Student: The target is a glyoxalase/fosfomycin resistance/dioxygenase domain-containing protein from bacteria.

Target sequence: MFIVSLPIEDRSRSHAFYRSLGLRPVGPLAEDGLPEPLQFDLSEGARLMLVPKGGFGWVTGNRPVAPHGTSECLLGLSAPSEDALDDLVHRAQQAGAELVMKPAHRPWGYTAVVADPDDHAWMITVVPQNGAGSSSAS

Starting minibinder: GEEERERVREFIERNLARIARAVLDAFLARVERGEIDLNDKDDSVPSALYRTVLEVVADYIDYLDEMELQNLFFGATRRLIERLEERARQ

Computed backbone of the complex, before any changes:
């Protein structure tokens, strides 16, 4: 199991945000109807865990949480097409994301970067599909 | 056996809030007695919280796997942080 743990301020806000990105919440529910701990499937064998900021040091050996407006890592999500990427960025913005880099064609592909409500950066990129899948219906 | 393991798992899931509250109350009582120092910067605070989880679910420990115990620990962590933040605002 691969687990990405991110510090957060507000579990309801983060839950709503990651639901808007299409991530599936997992695990037993607390009385507020949210998983406890708050966690989502990323892919088979990969999980996102959202830890209260005030307790993040307990599981990192007292390393301080990165300041607002900084990034130590850039997490990646794939979209199957440019239209899907544009739609995902729109949903992220509606859920409170900051648009850091707008969707555009770049040397590394069609990409965008959004920051979640706790300033965690996500790059969304179009994953090249099987060449047969990219041809128009003929 | 397997049936008892499944019953215990279902009990824990249905009673998650009550168990998490019991863990929090037991942990805070130890803090009040001076057995745990919340300002300690080594791993003693998370270790004491995890030990408290084990004590609260001691009767069921043989039926719980590592992931279930970790989930209880992180759930207790969330509740402890919320309690400490609430106290700091007062």
């Amino acid at each position: 199991m691969f687990i990405v743990s991110l510090p957060i301020e507000d579990r309801s806000r983060s839950h709503a945000f990651y639901r808007s990105l299409g991530l599936r919440p997992v695990g037993p529910l607390a009385e507020d109807g949210l998983p406890e701990p708050l966690q989502f499937d990323l892919s088979e064998g990969a999980r996102l865990m959202l830890v209260p900021k005030g307790g993040f040091g307990w599981v990192t050996g007292n390393r301080p949480v990165a300041p607002h407006g900084t990034s130590e890592c850039l997490l990646g999500l794939s979209a199957p097409s440019e239209d899907a990427l544009d739609d995902l960025v729109h949903r992220a913005q509606q859920a409170g994301a900051e648009l850091v880099m707008k969707p555009a064609h770049r040397p590394w592909g069609y990409t965008a970067v959004v920051a979640d409500p706790d300033d965690h950066a996500w790059m969304i990129t179009v994953v090249p599909q099987n060449g047969a899948g990219s041809s128009s219906a003929s | 056996g397997e049936e008892e393991r499944e019953r215990v798992r279902e009990f824990i899931e249905r009673n998650l809030a009550r168990i998490a509250r019991a863990v929090l109350d037991a942990f805070l009582a130890r803090v009040e007695r001076g057995e745990i120092d919340l300002n300690d910067k080594d791993d003693s605070v998370p270790s004491a919280l995890y030990r408290t989880v084990l004590e609260v679910v001691a009767d069921y420990i043989d039926y719980l796997d590592e992931m279930e115990l970790q989930n209880l620990f992180f759930g207790a962590t969330r509740r402890l942080i919320e309690r400490l933040e609430e106290r700091a605002r007062q």

Tutor: None of these binders has been made or assayed, so structures and binding outcomes alike are predictions.

Student: The first trial changes the binder's A to K at position 17, N to L at 71 and T to M at 77. The old residues touch the target's E31, P37 and W58, respectively. True or false: this favors binding.

Tutor: True, as predicted, and it becomes the running best. M77 spans the target's P52, G55 and W58, while L71 keeps P37 and K17 only grazes E31. Methionine's longer nonpolar reach may help, though the mutations are not separated here.

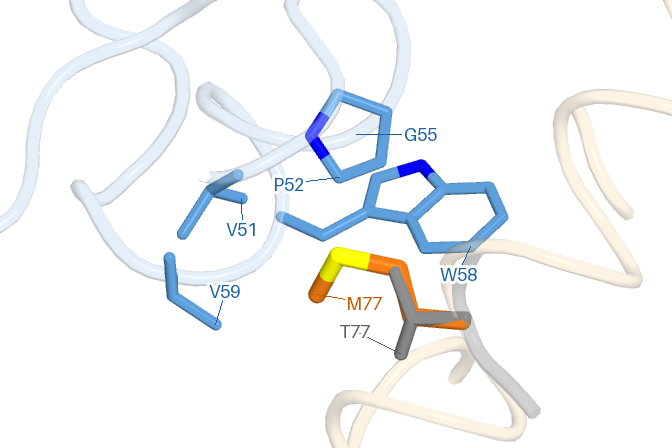
T to M at position 77, with the old side chain gray, the new one orange and target residues, including P52, G55 and W58, blue. These views use one predicted model apiece and draw its polar contacts as dashes; a bond that most other predictions lack is treated as absent in the text.

Student: Binder K41, in a loop, makes a backbone hydrogen bond to target N62. R78, in helix 3, meets target R11 and P52 and forms a salt bridge with E36. Do K to F at position 41 and R to V at 78 make it stick better?

Tutor: No, predicted binding is far worse. The variant has no reliable placement on the target, so its contacts are unknown. Losing the salt bridge could contribute.

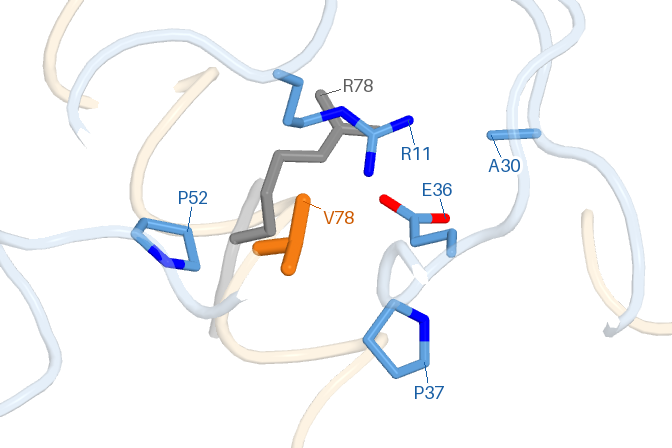
R to V at position 78, near target R11, E36 and P52.

Student: Summarise the effect of G to A at position 75 with I to S at 81. The glycine skims target E36 and P37; the isoleucine covers P52, G54, G55 and W58.

Tutor: Greatly reduced binding is predicted. A75 meets target E36, but S81 retains only G54 and W58. Small, polar serine probably covers that patch poorly, although the alanine may share the blame.

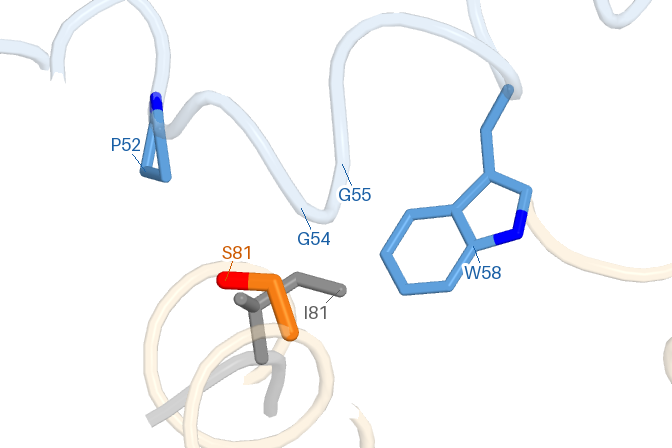
I to S at position 81, beside target P52, G54, G55 and W58.

Student: Would one anticipate weaker binding from K to P at position 41 alone, where the backbone bonds to target N62?

Tutor: Yes, much weaker binding is expected. No dependable bound arrangement emerges. Proline lacks an amide hydrogen and restricts the backbone, so it may disrupt this loop.

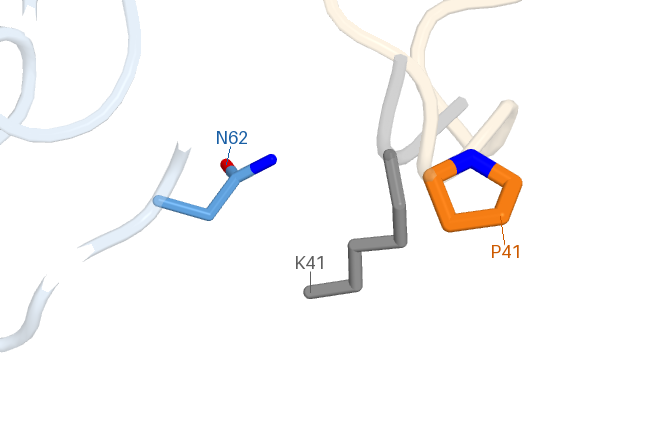
K to P at position 41, overlaid on the earlier design's pose near target N62.

Student: What affinity change is expected from E to Y at position 13 and I to W at 81? The glutamate rests against target P28, the isoleucine against P52, G54, G55 and W58.

Tutor: A large decrease. Y13 merely brushes target P28 and L29, and W81 keeps G54 and W58 but loses P52 and G55. Serine loses the same partners, suggesting that isoleucine's shape matters, though neither replacement is isolated.

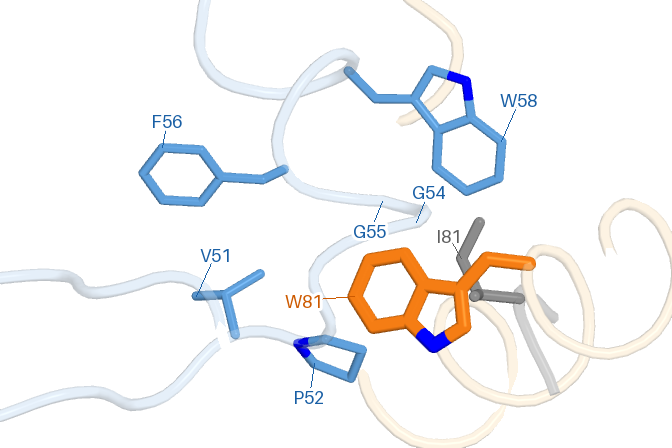
I to W at position 81, near target P52, G54, G55 and W58.

Student: True or false: L to N at position 71, restoring the starting residue where leucine touches target P37, favors binding.

Tutor: True in the prediction, and this is the new running best, with K17 and M77 retained. Asparagine also touches target P37, so the contacts do not explain the gain.

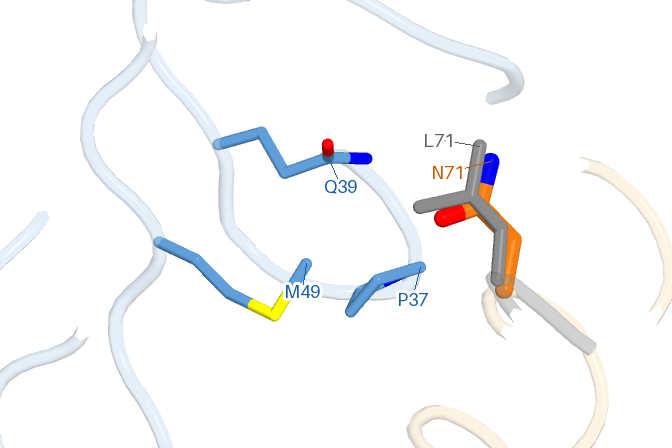
L to N at position 71, beside target P37, Q39 and M49.

Student: Binder M77 lies across target P52, G55 and W58. Does M to Q at position 77 improve the grip?

Tutor: No, modelled binding is far worse. Glutamine keeps only W58 of those partners, and the binder shifts. The two side chains are similar in length, so methionine's nonpolar character is probably what suits this patch.

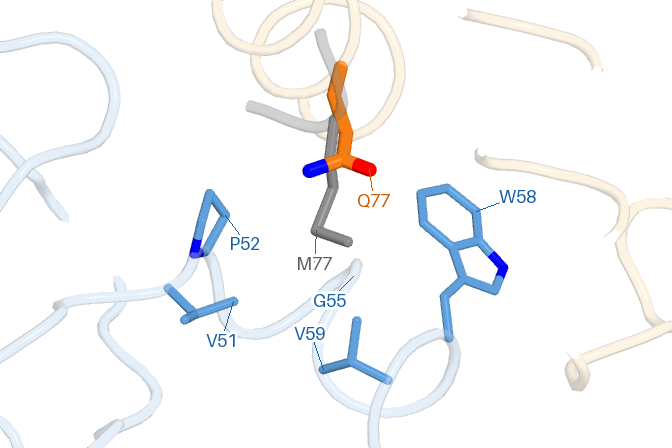
M to Q at position 77, near target P52, G55 and W58.

Student: Sum up D to P at position 42, R to H at 79 and E to K at 82. The arginine forms a salt bridge with target E31; the aspartate and glutamate graze N62 and R11, respectively.

Tutor: Sharply reduced binding, as computed. P42 meets target N62, H79 hydrogen-bonds to E36, and K82 has no lasting partner. The salt bridge and binder K41's backbone bond both disappear, and either loss could matter.

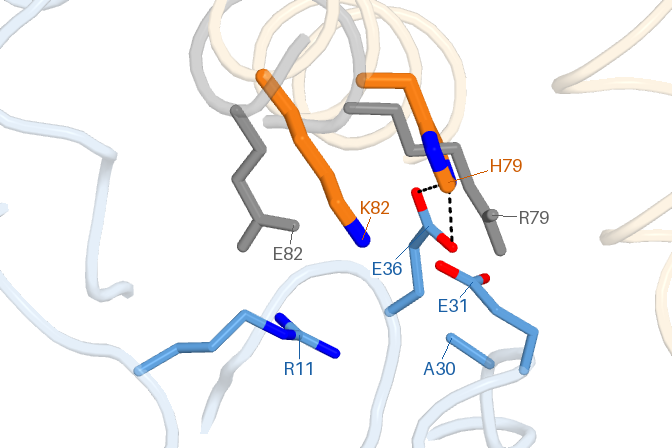
R to H at position 79 and E to K at 82, near target R11, E31 and E36.

Student: Should we anticipate weaker binding from K to H at position 41, R to D at 78 and R to K at 79? Those residues bond to target N62, E36 and E31, respectively.

Tutor: Yes, far weaker binding is anticipated. The binder cannot be placed with confidence. One possible cause is repulsion between the new aspartate and target E36.

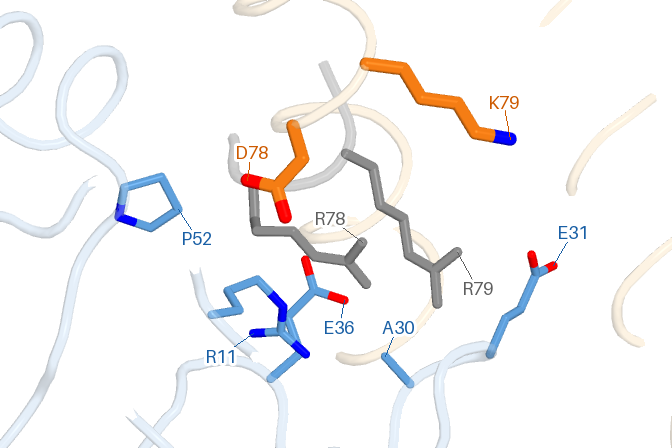
R to D at position 78 and R to K at 79, near target R11, E31 and E36.

Student: Binder L49, in helix 2, has no persistent target contact. How should affinity change with L to Y at position 49?

Tutor: A large drop is predicted. The tyrosine and binder L84 both gain contact with target W58, which does not explain the loss. Perhaps the larger ring disturbs the binder's own packing.

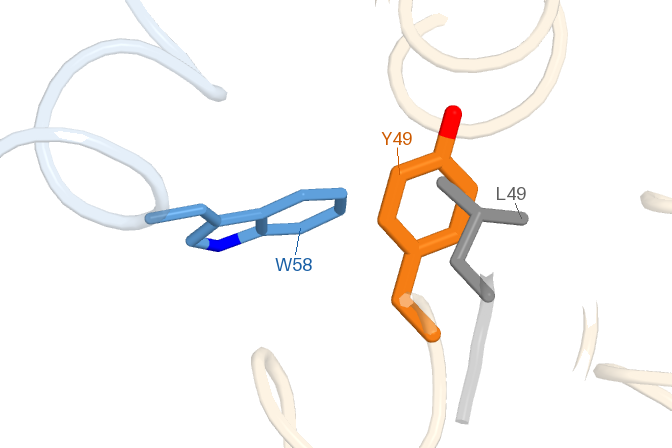
L to Y at position 49, beside target W58.

Student: Binder F74 nestles among target P37, M49, V51 and V59. True or false: F to M at position 74 favors binding.

Tutor: False; it is predicted to disfavor binding strongly. Methionine loses V59 while keeping the other partners. A flexible chain probably fills this hydrophobic site less well than a broad ring.

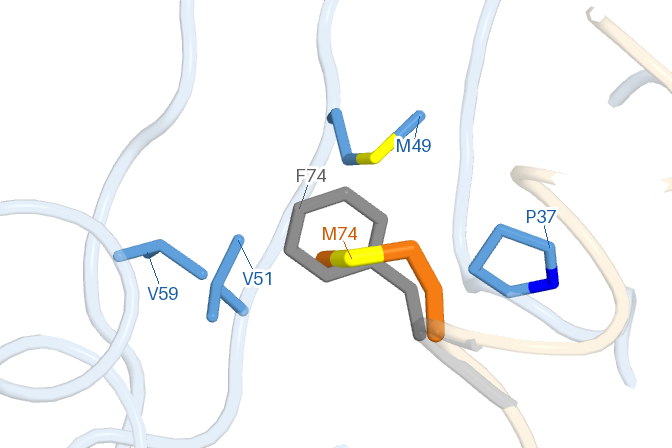
F to M at position 74, among target P37, M49, V51 and V59.

Student: Does the binder hold better with N to S at position 71, M to Q at 77 and R to E at 78? On the target, the asparagine touches P37, the methionine P52, G55 and W58, and the arginine R11, P52 and E36.

Tutor: No, computed binding is much worse. There is no trustworthy pose to inspect. The glutamine is already unfavorable alone, and reversing the charge beside target E36 may add to that.

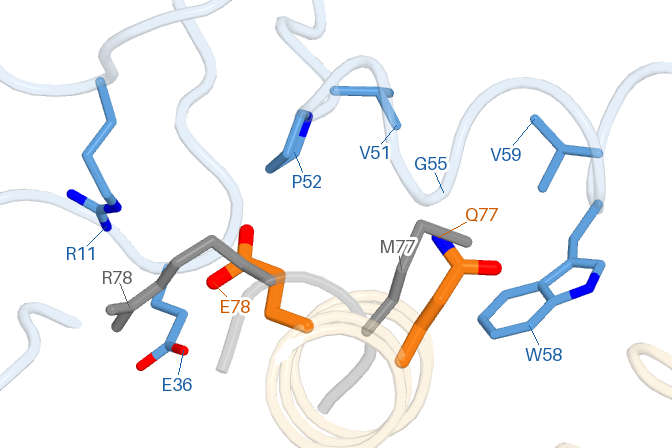
R to E at position 78 and M to Q at 77, near target R11, E36, P52 and W58.

Student: Summarise A to I at position 76 with E to A at 82. The old alanine has no regular target partner, and the glutamate just reaches target R11.

Tutor: Reduced binding is predicted, though less severely than in the previous trial. Neither new residue keeps in contact with the target, so the interface offers little explanation.

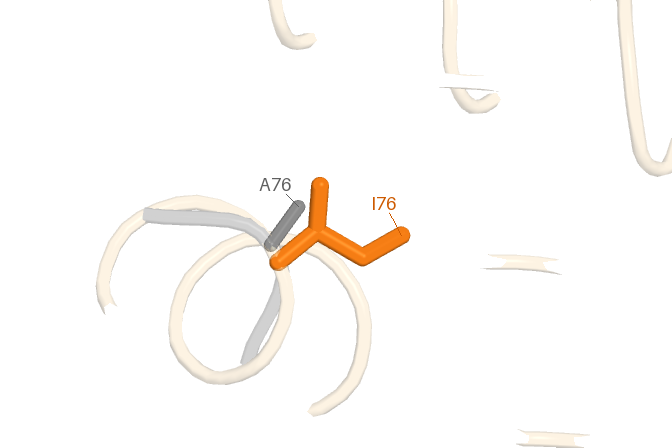
A to I at position 76, with no target residue close enough to draw.

Student: Would you expect weaker binding from K to A at position 17, N to P at 71 and F to M at 74? The old residues meet target E31, P37 and the hydrophobic site around M49, respectively.

Tutor: Yes, much weaker binding is expected. No clear binding mode emerges. The methionine is unfavorable by itself, and proline may also distort helix 3.

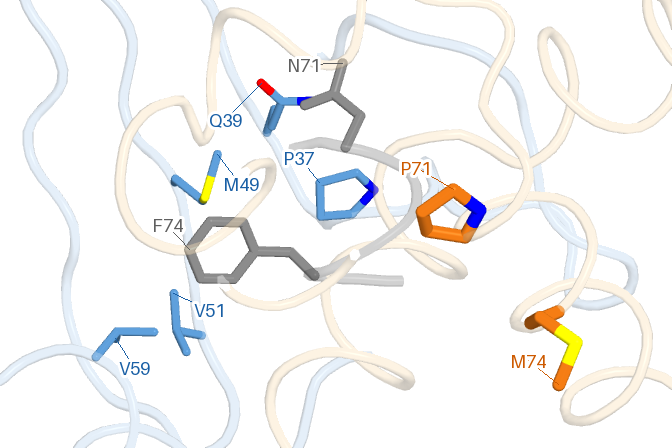
F to M at position 74 and N to P at 71, overlaid on the earlier design's pose near target P37, Q39, M49 and V59.

Student: What about affinity after F to H at position 74, putting a different ring where phenylalanine touches target P37, M49, V51 and V59?

Tutor: A large predicted decrease. Histidine retains only P37 and M49. Together with the methionine result, this suggests the site needs both bulk and nonpolar character.

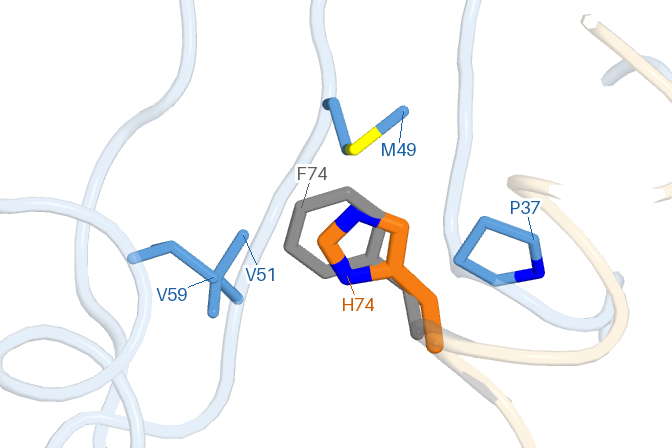
F to H at position 74, among target P37, M49, V51 and V59.

Student: Take L to K at position 16, K to H at 17 and L to M at 80, where the old residues touch target P28, E31 and W58, respectively. True or false: this favors binding.

Tutor: False; predicted binding falls steeply. K16 moves to target L29 and hydrogen-bonds to its backbone, while H17 and M80 keep the same partners. Contacts elsewhere with target P28, V59 and N62 vanish, which may outweigh the new bond.

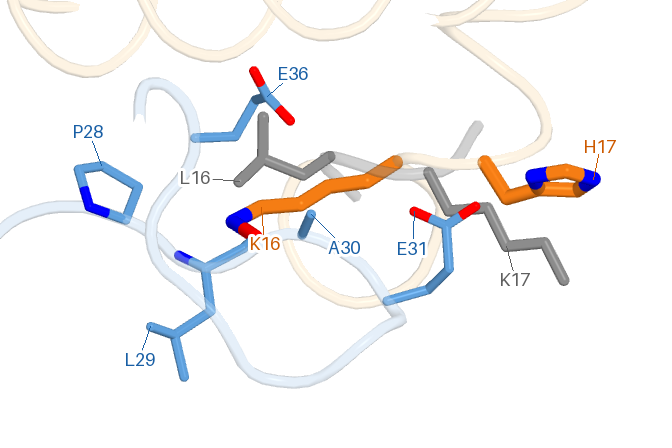
L to K at position 16 and K to H at 17, near target P28, L29 and E31.

Student: Does L to H at position 16 alone, replacing the leucine against target P28, make the binder stick better?

Tutor: Yes, predicted binding improves, and this becomes the running best. Histidine keeps target P28 and adds a hydrogen bond to E36, while binder R21 gains a salt bridge with target E31. A ring that both packs and donates a hydrogen bond plausibly suits this acidic loop.

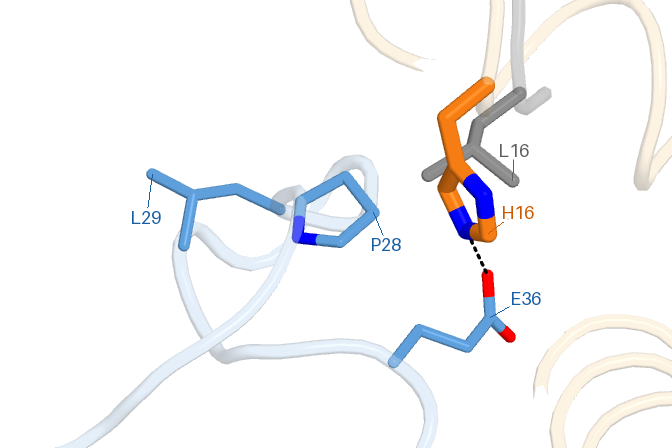
L to H at position 16, beside target P28, L29 and E36.

Student: Sum up K to P at position 17 with L to I at 80. The lysine lies against target A30 and E31, the leucine against W58.

Tutor: Enhanced binding is predicted, and both mutations are kept. P17 retains target A30 and E31, while I80 only skims W58. Binder H16 gains a bond to the backbone of target E36, and binder E13 and L49 meet target P28 and W58, although some other contacts go. The binder may settle more snugly, but neither mutation can be credited alone.

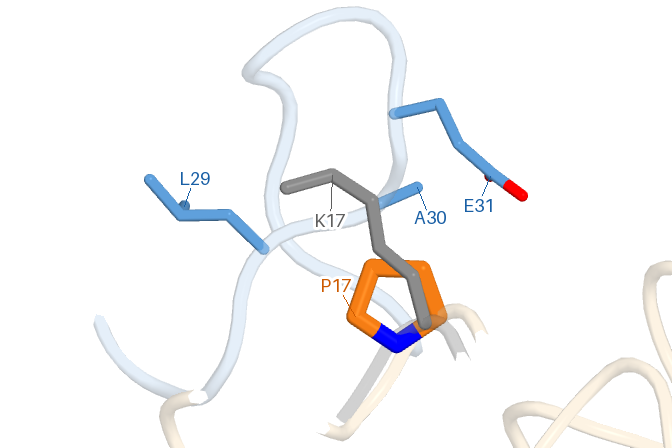
K to P at position 17, beside target L29, A30 and E31.

Student: Which design ranks highest overall?

Tutor: That one, with far better predicted binding than the start. It differs by carrying H16, P17, M77 and I80.

Final sequence: GEEERERVREFIERNHPRIARAVLDAFLARVERGEIDLNDKDDSVPSALYRTVLEVVADYIDYLDEMELQNLFFGAMRRIIERLEERARQ

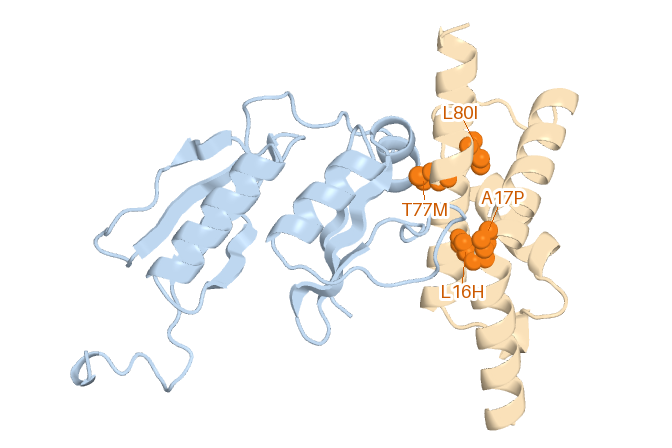
The final complex, with the target pale blue, the binder pale orange and side chains that differ from the start as orange spheres.

Student: So what does this target want from a binder?

Tutor: The predictions favor a well-fitted nonpolar face on helix 3: phenylalanine at 74 among target P37, M49, V51 and V59, with methionine at 77 and isoleucine at 81 over target P52, G55 and W58. Binder V45, P46 and L49 also surround that tryptophan.

For the acidic loop bearing target E31 and E36, they favor histidine at 16 and arginines at 21, 78 and 79. They also prefer asparagine to leucine at 71, and an intact backbone bond from binder K41 to target N62. Support for the arginines and I81 is less direct, since none is changed alone.

They argue against polar residues at 74 or 77, methionine at 74, proline at 41, tyrosine at 49 and, more tentatively, negative charge at 78.